Mutating a helical minibinder against a Spo0A homolog

The target was a bacterial Stage 0 sporulation protein A homolog: MSSKILIIEDEEKIARFVELELGYEGYTTTKAFDGRTGLELAETGEFDLILLDIMLPQLSGMEVLRRIRRVSSVPVIMLTARDSVMDKVFGLDSGASDYITKPFAIEELLARIRNALRKTSQEGTVLSASGLLMDTGRHVVTVQGTPIDLTKREFDLLHYLLKHKGLVVSRETLLENVWGFDFSGETNAVDVYIRFLRGKIDEVFDIKLIHTVRGVGYVIKDEK

The starting design was a minibinder of 64 residues: PAEEERRLYRERRQAGRDLRQEFVRVYEAGEPSPEMKERLDAAFNVYEAKHAQFMDFERRMAAQ

The binder's two helices lay across two regions of the target. In the first, a target helix presented Ile14, Phe17, Leu20 and Tyr24 among the charged Lys13, Arg16 and Glu21, beside a loop carrying Pro103, Phe104 and Ala105. In the second, both ends of the binder met a surface that included target Tyr193, Phe196 and Lys200.

All structures, gains, losses and neutral effects described here were computed, not measured. Each design was made from, and compared with, the best one so far, called the reference.

For R20Y, the predicted outcome was essentially no change in affinity. Binder Arg20 had hydrogen bonded to the backbone of target Pro103 and Phe104. Tyrosine gave up those bonds but lay against target Pro103, Phe104 and Ala105, suggesting an even trade of polar contacts for packing. The starting design remained the reference.

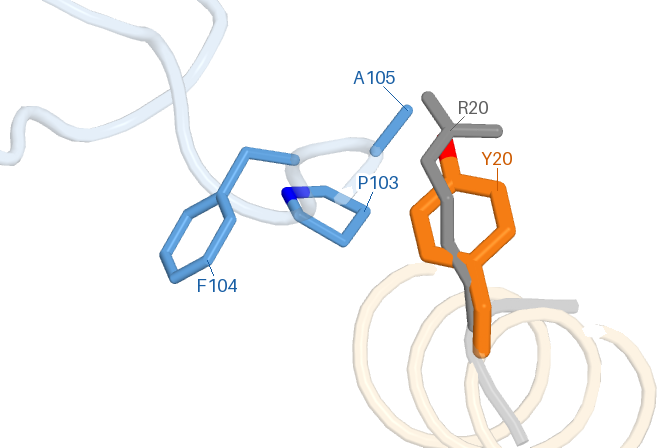
R20Y, with the old side chain in gray, the new one in orange, and target Pro103, Phe104 and Ala105 in blue. These views use one predicted model apiece and draw its polar contacts as dashes; a bond that most other predictions lack is treated as absent in the text.

H51V/M55W/M61F was evaluated for its effect on binding, and the prediction was strongly unfavorable. Along the binder's second helix, His51 had rested on target Leu20, Met55 on target Tyr24, and Met61 on target Tyr193 and Phe196. The mutant could not be placed reliably on the target, and the loss could not be assigned to any one mutation.

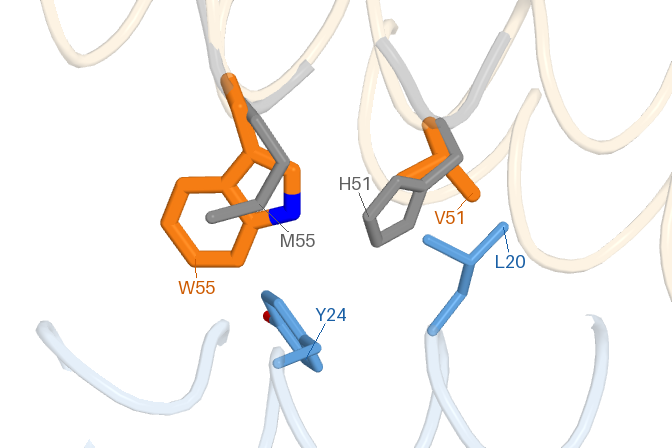
M55W and H51V laid onto the reference pose, with target Leu20 and Tyr24.

Calculations indicated that L40E favored complex formation. Both leucine and glutamate at this second-helix position packed against target Lys13, and a negative charge may have better suited the lysine, although no salt bridge appeared. Elsewhere, binder Phe23 gained contact with target Phe17, while binder Tyr27 lost hydrogen bonds to target Glu11 and Lys102. This design became the reference.

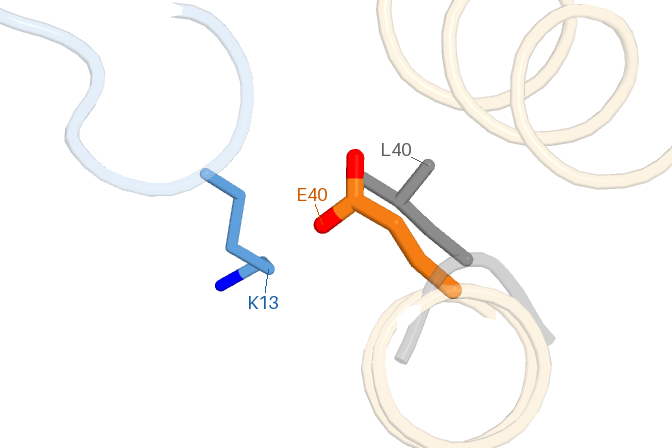
L40E beside target Lys13.

For Q64L, the predicted affinity was about the same. The binder's last residue only grazed target Glu186, Asn188, Ala189 and Val192, whether it was glutamine or leucine. A hydrophobic side chain generally contributes little unless it is buried. Gln64 was retained.

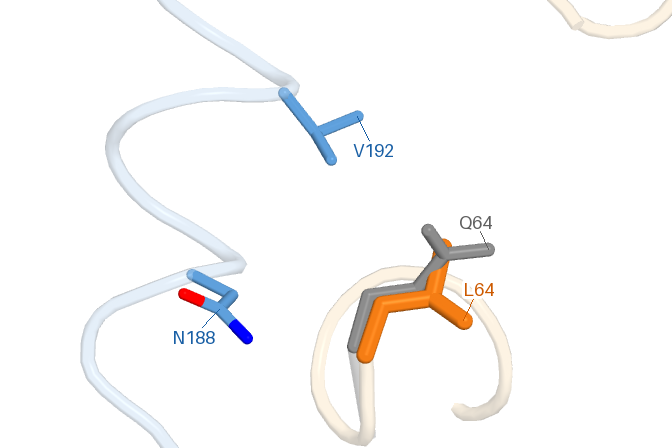
Q64L with target Asn188 and Val192.

When E28W was evaluated, its computed effect on binding was unfavorable. Glu28, in the binder's first helix, had formed a salt bridge with target Arg82. Tryptophan merely brushed target Arg82 and Pro103, so it apparently removed a charge pair without supplying useful packing. The mutation was discarded.

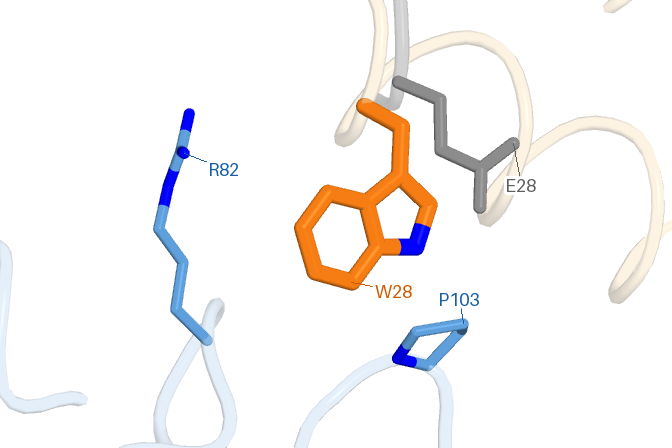
E28W with target Arg82 and Pro103.

Calculations indicated that E5F strongly disfavored complex formation. Glu5, near the binder's amino terminus, had packed against target Phe196 and paired with target Lys200, despite lying near the like charge of target Glu154. With phenylalanine the binder shifted, placing the ring against target Ser170 and Val216. Binder Ala2 lost target Phe196, and binder Tyr9 lost its hydrogen bond to target Asp149.

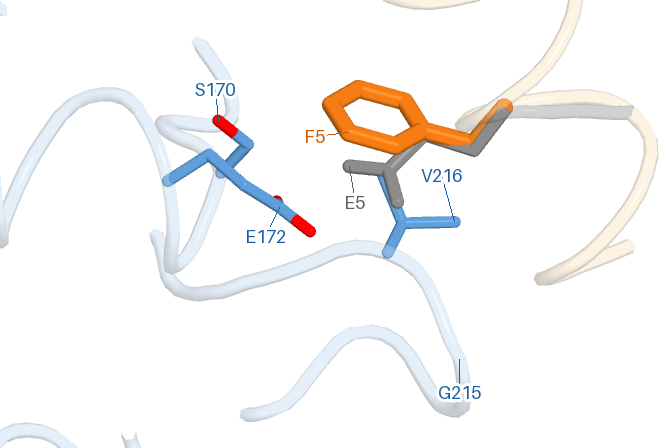
E5F with target Ser170, Glu172, Gly215 and Val216, the old binder laid onto the new pose.

For E5L, the predicted outcome was a loss of affinity, though a smaller one. Leucine contacted target Val192 and Phe196, but the binder again moved, and its Ala2 and Tyr9 lost the same partners. Both hydrophobic replacements thus suggested that the carboxylate's polar interactions outweighed any repulsion from target Glu154. The reference kept Glu5.

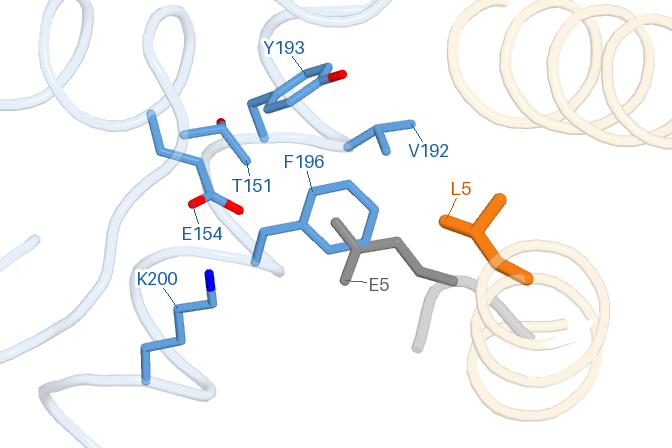
E5L with target Thr151, Glu154, Val192, Tyr193, Phe196 and Lys200.

M61V was evaluated next, and the prediction was neutral. Near the end of the second helix, valine preserved the methionine's contact with target Tyr193 and added target Val192, while binder Glu58 gained a hydrogen bond to that tyrosine. The added contacts brought no evident benefit, and the mutation was not carried forward.

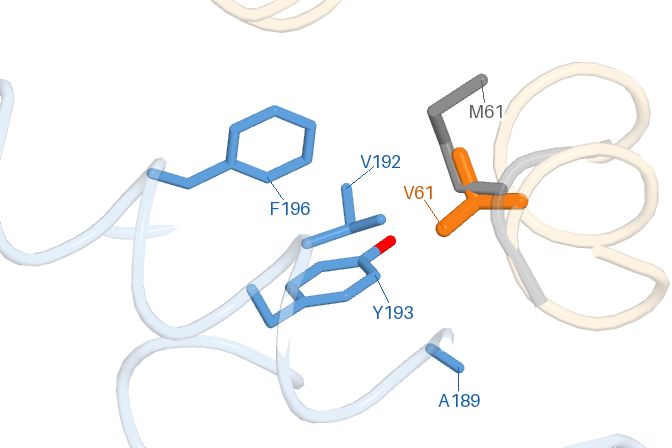
M61V with target Ala189, Val192, Tyr193 and Phe196.

Calculations indicated that E40R/E48F/E58F strongly disfavored complex formation. Binder Glu40 had lain against target Lys13, binder Glu48 had paired with target Arg16, and binder Glu58 had lightly touched target Thr151, Arg153 and Tyr193. No dependable binding arrangement emerged for the mutant. Removing three acids near basic target residues, and adding an arginine, plausibly spoiled the charge complementarity, but the individual effects were not separable.

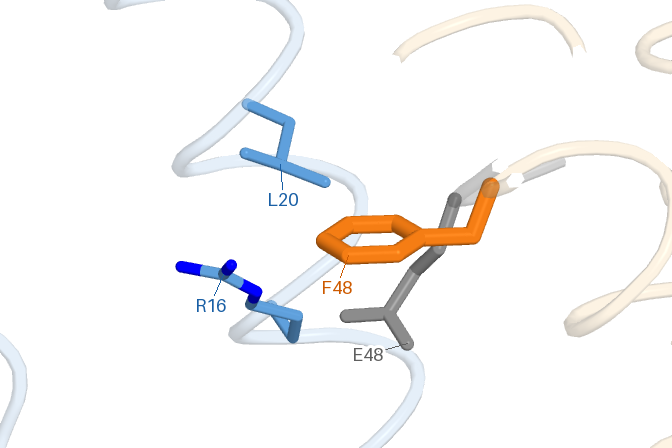
E48F laid onto the reference pose, with target Arg16 and Leu20.

For R12W, the predicted outcome was a gain of affinity. Arg12, in the binder's first helix, had contacted target Tyr24 and formed a salt bridge with target Glu21. Tryptophan kept the tyrosine contact, and binder Arg13 switched from target Asp149 to target Glu21. The design probably benefited from setting a broad aromatic surface against the tyrosine while a neighbor took over the charge pair. It became the reference, now carrying R12W/L40E.

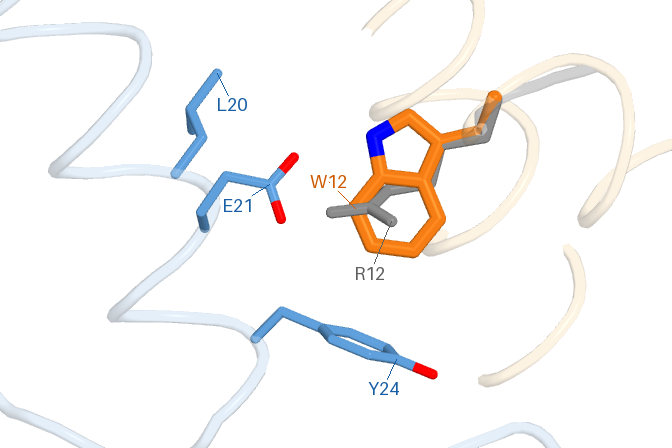
R12W with target Leu20, Glu21 and Tyr24.

R20M was evaluated on this background, and its computed effect was neutral. Methionine could not make the arginine's hydrogen bonds to the target loop, but it settled against target Phe17 and Phe104. Nonpolar packing again seemed to compensate, and the reference stood.

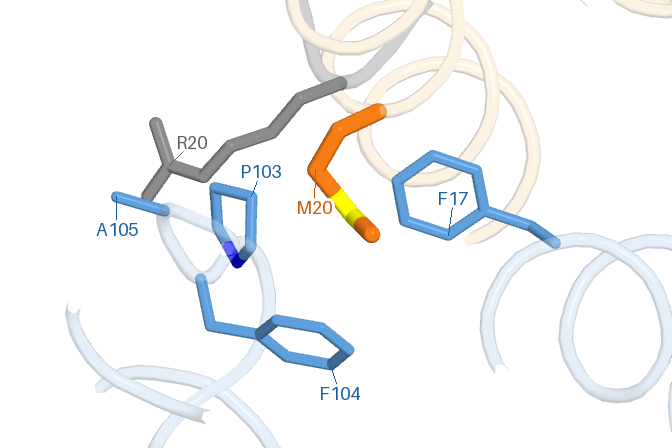
R20M with target Phe17, Pro103, Phe104 and Ala105.

Calculations indicated that R20Y, now added to R12W/L40E, was again neutral toward complex formation. As before, the ring covered target Pro103, Phe104 and Ala105 at the expense of the backbone hydrogen bonds. The reference kept its arginine.

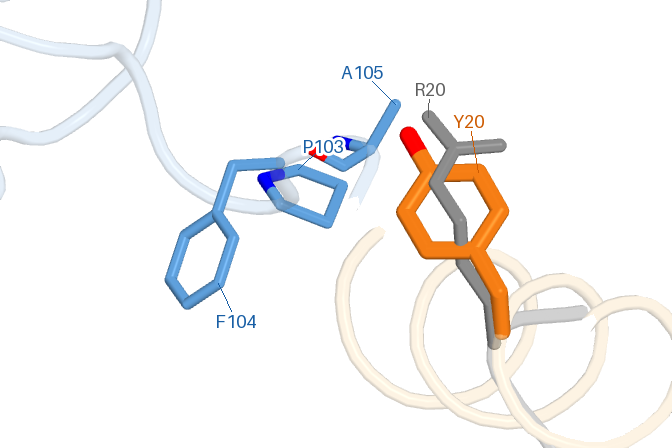
R20Y beside target Pro103, Phe104 and Ala105.

For A62M, the prediction was no appreciable change in affinity. Binder residue 62 kept its backbone hydrogen bond to target Thr187, and the longer side chain reached target Trp179, Phe183 and Ala189. The contacts did not explain why this extra packing gave no advantage, and the mutation was not kept.

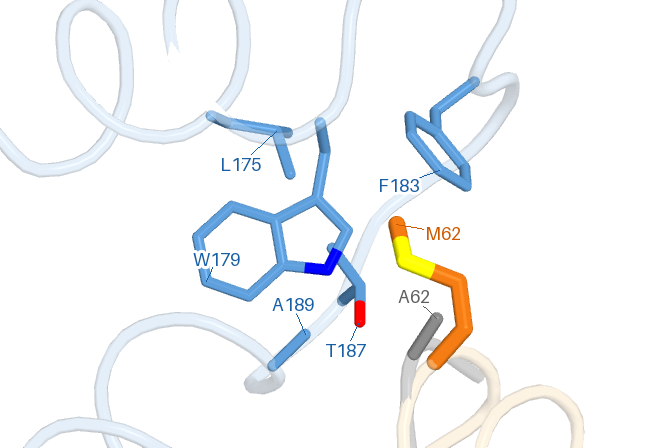
A62M with target Leu175, Trp179, Phe183, Thr187 and Ala189.

E48D/E58D/A62E was evaluated, and its predicted effect on binding was strongly unfavorable. Binder Asp48 still paired with target Arg16, but binder Asp58 and Glu62 found no stable partners, and the backbone bond to target Thr187 disappeared. The binder shifted, drawing its Pro1 and Ala2 off target Phe196 and bringing its Lys37 near the like charge of target Lys13. Any of the three mutations could have contributed, and none was retained.

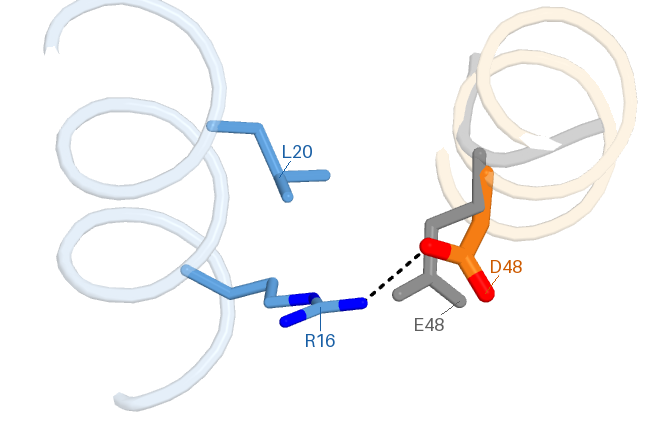
E48D with target Arg16 and Leu20.

Calculations indicated that M61N was neutral toward complex formation. In this reference, binder Met61 contacted target Val192, Tyr193 and Phe196, whereas the smaller, polar asparagine reached only the valine. Together with M61V, this suggested that the position contributed little in this pose. The reference was unchanged.

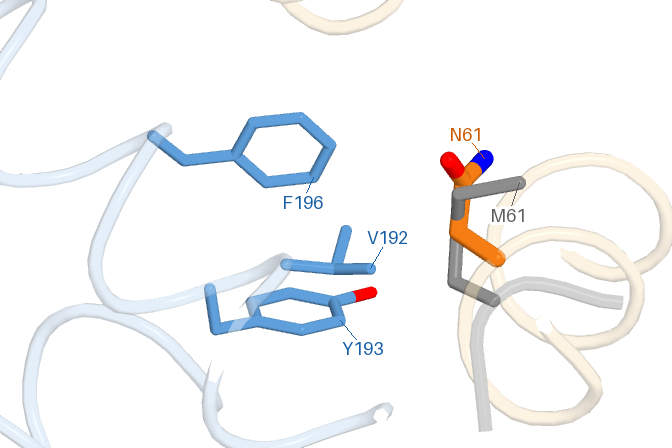
M61N with target Val192, Tyr193 and Phe196.

For Y9F/R20Y/E58S, the predicted outcome was a gain of affinity. Binder Tyr9 had rested on target Thr151, but in a shifted pose Phe9 met target Tyr24 and Thr173. Binder Tyr20 lay on the target loop as in the earlier R20Y designs. Binder Ser58, replacing a glutamate with only glancing contacts, fitted against target Leu167 and hydrogen bonded to the backbone of target Val168. The binder's amino terminus left target Phe196 for target Gly215 and Val216. Because R20Y alone had been neutral, the gain probably required one or both of the other mutations, though neither was isolated. All three were kept.

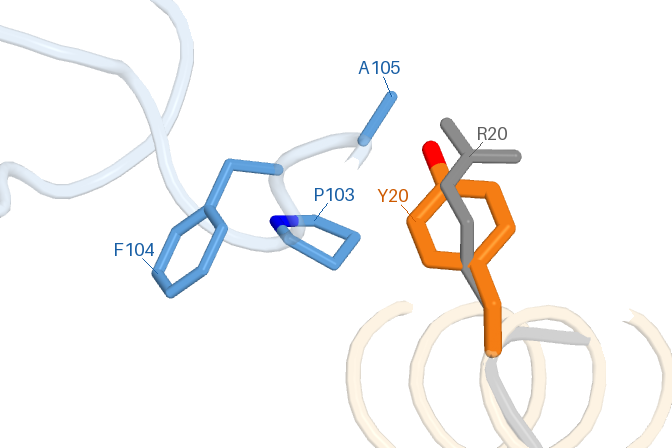
R20Y with target Pro103, Phe104 and Ala105, the old binder laid onto the new pose.

This design, Y9F/R12W/R20Y/L40E/E58S, was the best overall, with a confidently modelled interface and far better predicted binding than the start: PAEEERRLFREWRQAGRDLYQEFVRVYEAGEPSPEMKEREDAAFNVYEAKHAQFMDFSRRMAAQ

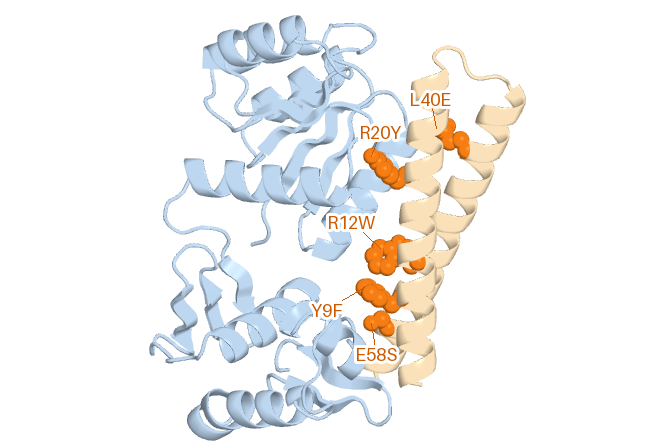
The final complex, with the target in pale blue, the binder in pale orange and the mutated side chains as orange spheres.

The predictions favored a hydrophobic, largely aromatic core over the target helix running from Lys13 to Tyr24. Binder Leu19, Phe23 and Tyr47 covered target Phe17, while binder Phe9, Trp12, Phe54 and Met55 gathered around target Tyr24. Of these, only Trp12 was shown to help by a single mutation. Binder Tyr20, Val24 and Tyr27 covered the target loop at Pro103, with arginine, methionine and tyrosine serving about equally at position 20.

Around that core, the predictions favored complementary charges: acids at binder positions 28, 40 and probably 48, toward target Arg82, Lys13 and Arg16, and an arginine for target Glu21. Binder Glu5 was preferred to either hydrophobic replacement, and in the final pose it hydrogen bonded to target Ser170 and Thr173. That pose also accommodated a small polar residue at binder position 58. Single mutations at binder positions 61, 62 and 64 made little difference, although all preceded the final shift. The changes to avoid were hydrophobic replacements of salt-bridging glutamates and the combinations that stripped or rearranged the second helix's acids or reshaped several of its packing residues at once.